The target is the ribosome-associated translation inhibitor RaiA from the FCB group.

Target sequence: MKISITARHFSISEETRAYVDNEIKKILKIFDRIISANIILEKIKDYEYETEIIVQAPIKTLTIHEKDEDLIKSVDLAVGKMIRQLKKYKGQFKTKHEKFNDDQ

Starting minibinder sequence: SDEEIEREAQRLLEALERARDPAVIRRLFRELARIASRDDNRVVRELFYRAHRIHQREVEREAQ

This is the structural model for those sequences.
């Protein structure tokens, strides 16, 4: 499984990158079948940041965007929303695929 | 306790707001980030957002 963090149009410190990495790992705990997580941090203008999270799962790509005047708050909002979507996907995935994967 | 963690976060933010040395700012931010990552406390997290705003402005100023 692969995590990628990219900052577009601005610089982030090693400390900020470490924080984002730790928060993104919370996503991985939700569903062990996640293939990759790509996080794109963008500075749109002063006091306007966007966090995009793209999660590759077995049969679906999940994408979340969140904006905030604070970079880290945009990250936290995006992670929370992705966790919510992954819990929904995991329930649907297990019901649909575990029942049908038991054929011989 | 929550009150102890919140007081520590407030002290770190106040020190960070007063700091002039980029190395000190980075060290204080790192400590606050550790607390914010470890404890699920909304007050601490809001203080951390304010701290990061200061830290990020310094990072961007240095990159210019």
């Amino acid at each position: 499984m692969k995590i990628s963090i990219t900052a577009r149009h601005f610089s982030i410190s090693e400390e900020t990158r470490a924080y984002v990495d730790n928060e993104i790992k919370k996503i991985l705990k939700i569903f062990d079948r996640i293939i990759s997580a790509n996080i794109i941090l963008e500075k749109i203008k002063d006091y306007e940041y966007e966090t995009e999270i793209i999660v590759q799962a077995p049969i679906k790509t999940l994408t979340i965007h969140e904006k905030d005047e604070d970079l880290i708050k945009s990250v936290d909002l995006a992670v929370g929303k992705m966790i919510r979507q992954l819990k929904k996907y995991k329930g649907q995935f297990k019901t649909k695929h575990e029942k049908f994967n038991d054929d011989q | 306790s929550d009150e102890e963690i919140e007081r520590e976060a407030q002290r770190l933010l106040e020190a960070l707001e007063r700091a002039r040395d980029p190395a000190v700012i980075r060290r204080l931010f790192r400590e606050l980030a550790r607390i914010a990552s470890r404890d699920d406390n909304r007050v601490v997290r809001e203080l951390f957002y304010r701290a990061h705003r200061i830290h990020q402005r310094e990072v961007e100023r240095e990159a210019q």

All structures and effects on binding described here come from computational prediction, not laboratory measurement.

## Round 1

For R30K/Q56S, the model expects binding to fall. On binder helix 2, K30 still rests against target E15 but loses arginine's salt bridge. On helix 3, the short S56 gives up glutamine's contact with target F10 and its hydrogen bond to the S11 backbone. Either loss could contribute, and the starting sequence remains the working design.

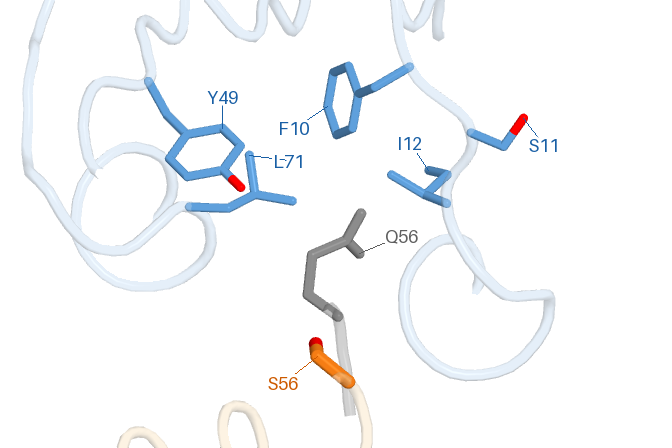
Q56S near target F10 and S11, with the old side chain gray, the new one orange and target residues blue. In every panel, a dashed line is a polar contact in that particular model; the discussion ignores those that don't recur across predictions.

## Round 2

With H55Y/A63L, predicted binding heads sharply downward. Binder H55 hydrogen-bonds to target S13, whereas the longer tyrosine bonds to E15 instead, and binder V59 loses contact with target S11 and I12. Position 63 only grazes the target either way, so suspicion falls on the tyrosine.

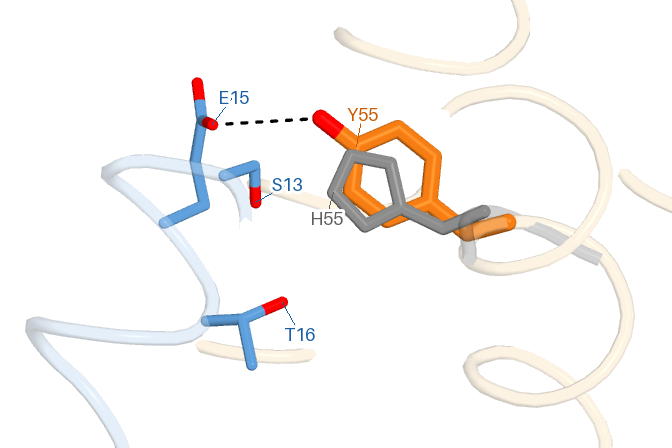
H55Y beside target S13, E15 and T16.

## Round 3

Predicted affinity for S37E/H52F goes down. Binder F52 keeps histidine's packing against target T16, L71 and I72, but its ring has no polar atom to hydrogen-bond with T16. Position 37 stays at the margin of the interface, although glutamate may be unwelcome near the target's acidic E23.

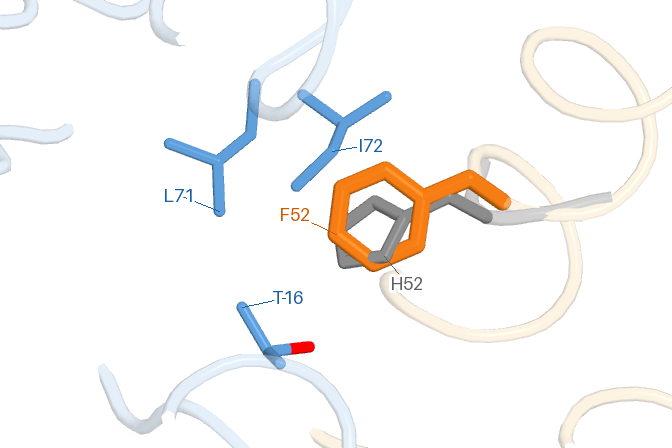
H52F against target T16, L71 and I72.

## Round 4

The S37E/H52F/H55Y variant has far lower predicted affinity than the working design. Binder Y55 again bonds to target E15 instead of S13, F52 shifts from target L71 toward Y19, and E37 has no lasting contact. Only H55Y separates this variant from the previous one, which points to tyrosine as the cause of the deeper drop.

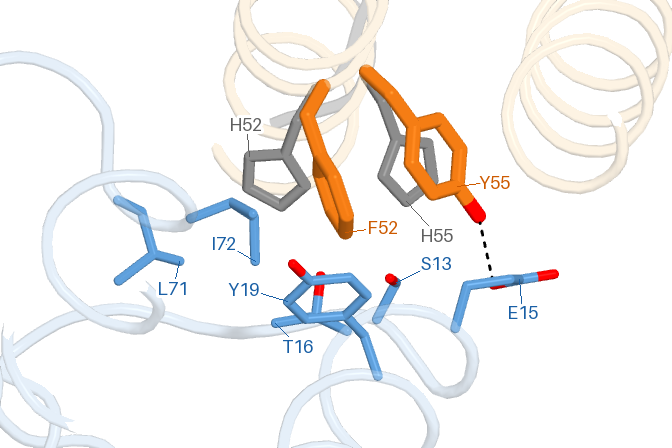
H52F/H55Y among target S13, E15, T16, Y19, L71 and I72.

## Round 5

Introduced into this binder, F48V/Q56T is roughly neutral for predicted binding and is not kept. The smaller V48 touches target Y19 but no longer I72, and T56 loses glutamine's contacts. Possibly in compensation, binder F29 reaches target I72, A33 meets Y19, and R45 pairs with E23. Q56 therefore looks dispensable in this setting.

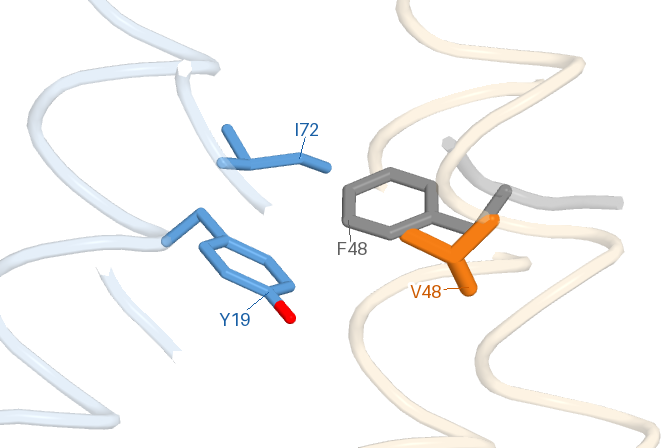
F48V beside target Y19 and I72.

## Round 6

For R45K/Y49W, the model expects binding to rise. On binder helix 3, K45 keeps arginine's hydrogen bond to target Y19 and salt bridge to D76, and adds a bridge to E23 despite the like charge of target K26 nearby. Binder W49 preserves tyrosine's contacts with target I72, K73 and D76, using a broader ring. The added charge pairing or the larger surface could explain the gain, and both edits enter the working design.

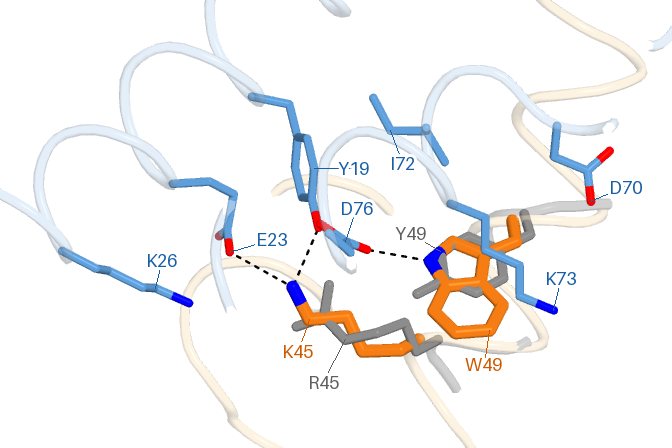
Y49W/R45K near target Y19, E23, I72, K73 and D76.

## Round 7

With K45I/V59P/E60L, predicted binding moves steeply downward, and the model cannot place the binder reliably. The edits remove the charges that pair binder K45 with target E23 and D76, and binder E60 with target K43. Proline, lacking a backbone NH, may also disrupt helix 3 where V59 meets target S11 and I12.

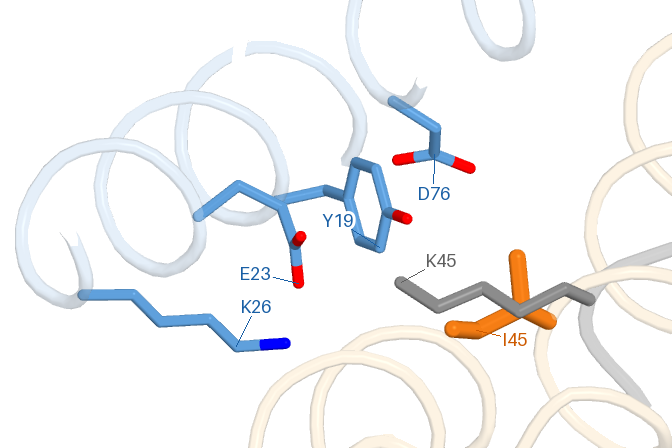
K45I with target Y19, E23, K26 and D76.

## Round 8

Predicted affinity for K45R/H52F/H55Y drops a long way. Binder R45 loses the bridge to target E23, and F52 loses the hydrogen bond to T16. Y55 bonds to both target S13 and E15 this time, yet again accompanies a large fall, suggesting that its bulk matters more than its hydrogen bonds.

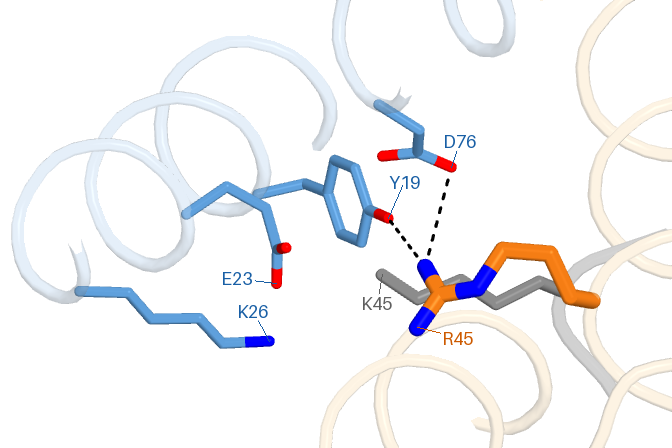
K45R with target Y19, E23, K26 and D76.

## Round 9

The A36G/F48Q variant falls below the working design in predicted affinity. Binder Q48 retains target Y19 but loses the nonpolar I72, while neighboring S37 loses its contacts with target Y19, E23 and K26. Since V48 also gave up I72 without an overall penalty, glutamine's polarity or glycine's loosening of helix 2 may matter more.

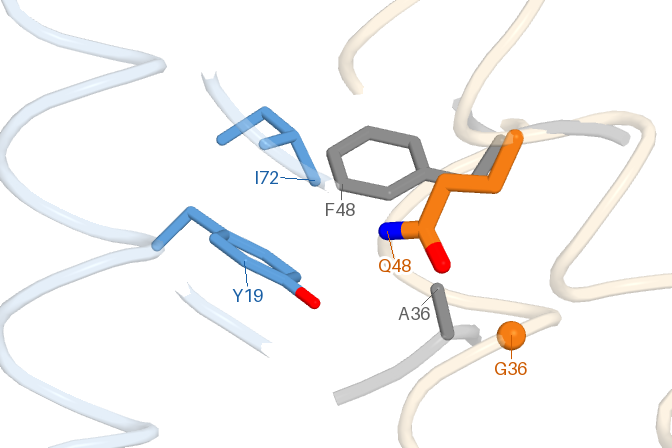
F48Q/A36G near target Y19 and I72.

## Round 10

In the model, A33S/S37H/V59Y is a major setback for binding. Binder S33 only brushes target Y19, as alanine did. H37 keeps serine's hydrogen bonds but leans on target N22 and K26 instead of Y19, while Y59 adds target S13 to valine's contacts. These modest changes do not explain so large a fall.

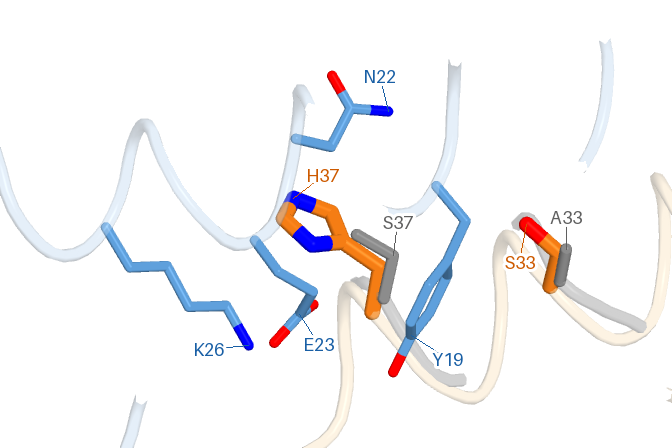
S37H/A33S near target Y19, N22, E23 and K26.

## Round 11

For F29P/S37V, the model expects weaker binding. Binder P29 loses phenylalanine's contact with target E15, and V37 keeps none of serine's contacts with Y19, E23 and K26. Binder R26 and H52 also lose packing, so proline may be distorting helix 2 and unsettling the wider interface.

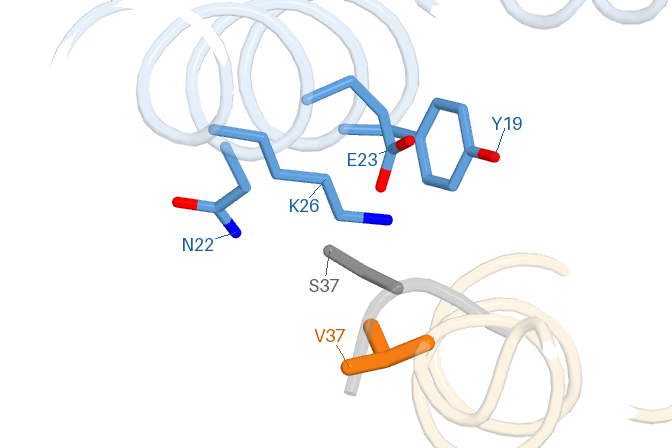
S37V near target Y19, N22, E23 and K26.

## Round 12

With R26A/K45Y, the predicted direction is downward. Binder A26 still touches target E15, but Y45 merely skims target E23, K26 and D76. Neutral tyrosine cannot replace lysine's salt bridges, which is the likelier cost.

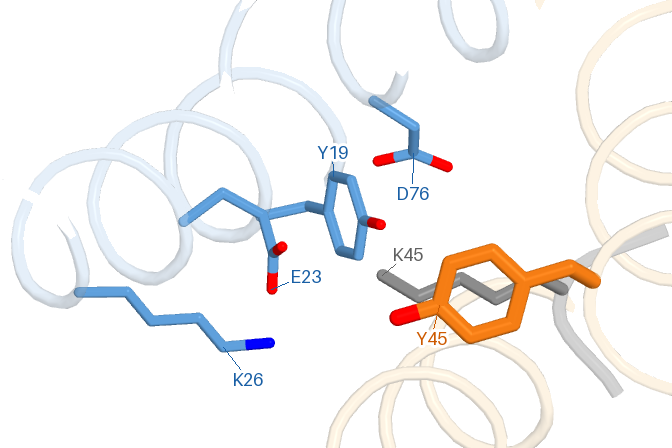
K45Y with target Y19, E23, K26 and D76.

## Round 13

Predicted affinity for F48Y/Q56K/V59F goes down, and the binder docks differently. Its K56 now occupies the site among target Y19, E23 and D76 that K45 held. Y48 moves to target D70 and I72, and F59 to K73 and L77. That acidic site seems to attract lysine, but the rearrangement prevents judging the edits separately.

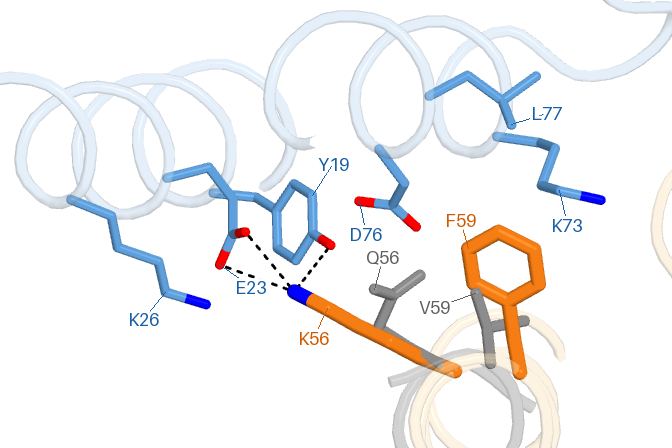
Q56K/V59F near target E23, K73, D76 and L77, with the old binder laid onto the new pose.

## Round 14

The R26H/A36E variant has much lower predicted affinity than the working design, with no trustworthy docked arrangement. Before the edits, binder R26 rests on target E15 and A36 lies just beside Y19. A charged glutamate may fit poorly in alanine's small space, though no modelled contacts can confirm this.

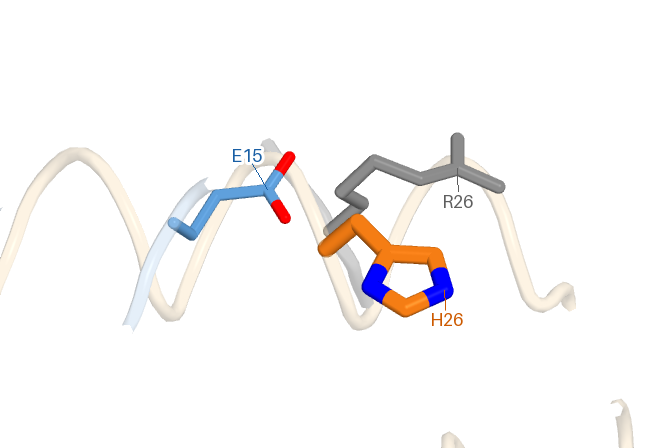
R26H near target E15, with the variant laid onto the earlier design's pose.

## Round 15

Introduced together, K45R/H52L is a setback for predicted binding. Binder R45 holds no lasting contact here, and L52 leaves target T16 and L71 for E15 and Y19, keeping only I72. Binder R30 also loses its bridge to target E15. Histidine's flat, polar ring may seat helix 3 better than leucine does.

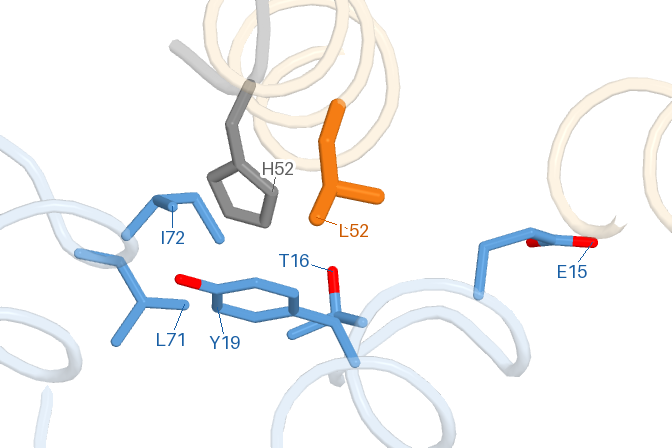
H52L among target E15, T16, Y19, L71 and I72.

## Round 16

For E4A/A33V/S37I, the model expects stronger binding. Binder V33 reaches target E15, I37 exchanges serine's hydrogen bonds for packing on Y19 and N22, and A36 settles against Y19. Better nonpolar coverage of this target helix plausibly explains the gain, since position 4 stays out of the interface. All three edits join the working design.

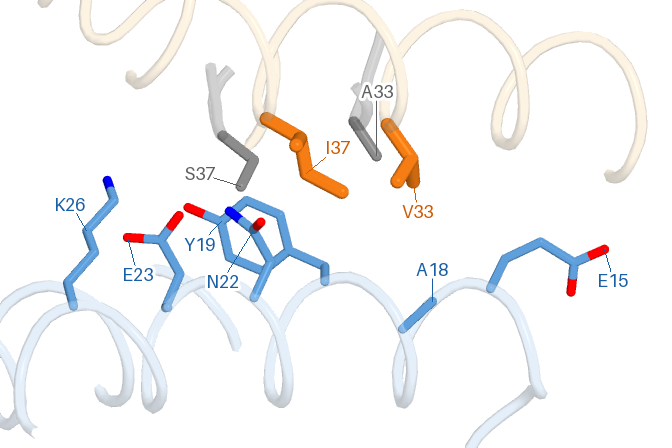
S37I/A33V along target E15, Y19 and N22.

## Round 17

With F48L/H55D, predicted binding moves upward. Binder L48 preserves the packing on target Y19 and I72. The short D55 accepts hydrogen bonds from target S13 and T16, which may outweigh its closeness to the acidic E15. Binder D40 gains a salt bridge to target K26, while K45 lets go of Y19 and D76. Both edits are carried forward.

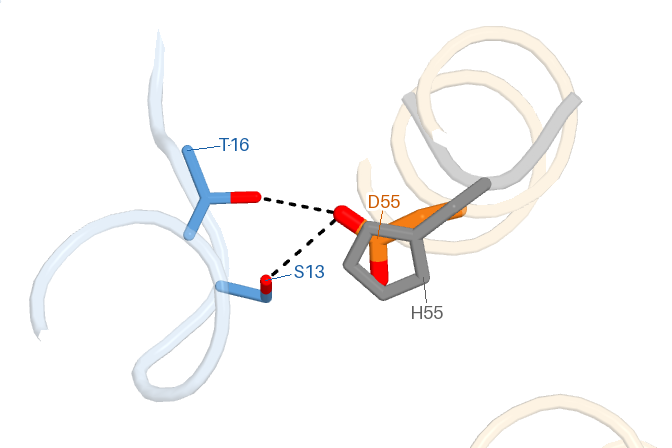
H55D beside target S13 and T16.

## Round 18

Predicted affinity for F29Y/V33L declines. Binder Y29 adds a hydrogen bond to target T16, and L33 keeps valine's contacts with E15 and Y19, but A36 lifts off Y19. The larger side chains may hold helix 2 away from the target.

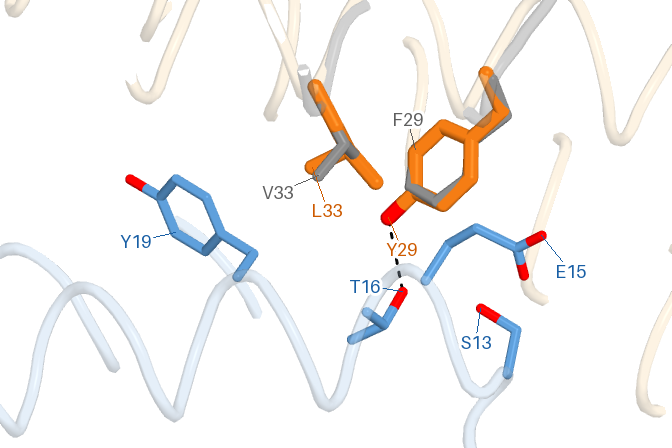
F29Y/V33L near target E15, T16 and Y19.

## Round 19

The R26V/R30E variant roughly matches the working design in predicted affinity and is not adopted. Binder position 26 only grazes target E15 either way, while E30 replaces a salt bridge to E15 with a like charge. The lack of a clear penalty suggests that this bridge contributes little here.

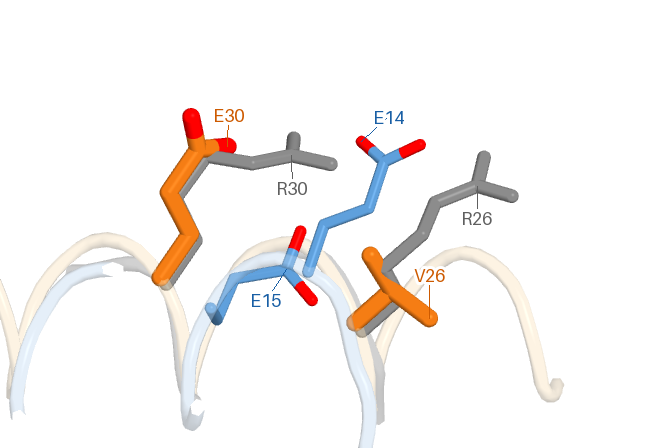
R30E/R26V near target E14 and E15.

## The final design

The best design comes from round 17 and carries E4A/A33V/S37I/R45K/F48L/Y49W/H55D. It has a confidently modelled interface and is predicted to bind far better than the start.

Final sequence: SDEAIEREAQRLLEALERARDPAVIRRLFRELVRIAIRDDNRVVKELLWRAHRIDQREVEREAQ

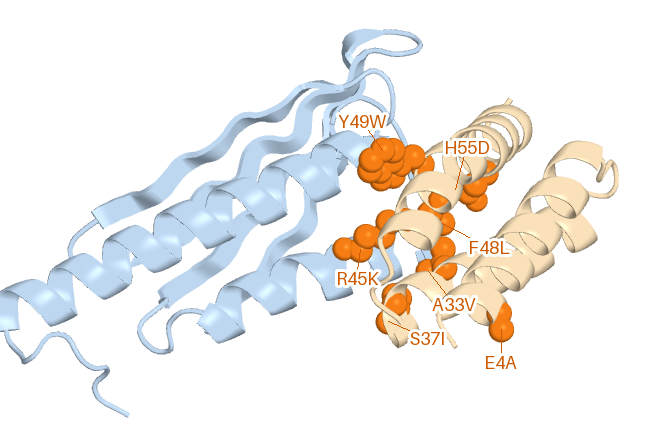
The final complex, with the target pale blue, the binder pale orange and side chains that differ from the start as orange spheres.

## What this target wants

The predictions favor nonpolar coverage of target Y19 and I72, supplied by binder V33, A36 and I37 on helix 2 and L48 and W49 on helix 3. They favor keeping binder H52 against target T16, L71 and I72, and V59 beside target S11. Around this core, they favor lysine at binder position 45, facing target E23, and a short hydrogen-bond acceptor at 55, facing target S13 and T16. Binder D40, R53 and E60 pair with target K26, D70 and K43, while binder positions 26, 30 and 56 look more forgiving.

The clearest thing to avoid is tyrosine at binder position 55. The predictions also disfavor variants with helix prolines, an uncharged residue at 45, glycine or glutamate at 36, or aromatic rings at 59. Because edits arrive in groups, most of these preferences remain inferences.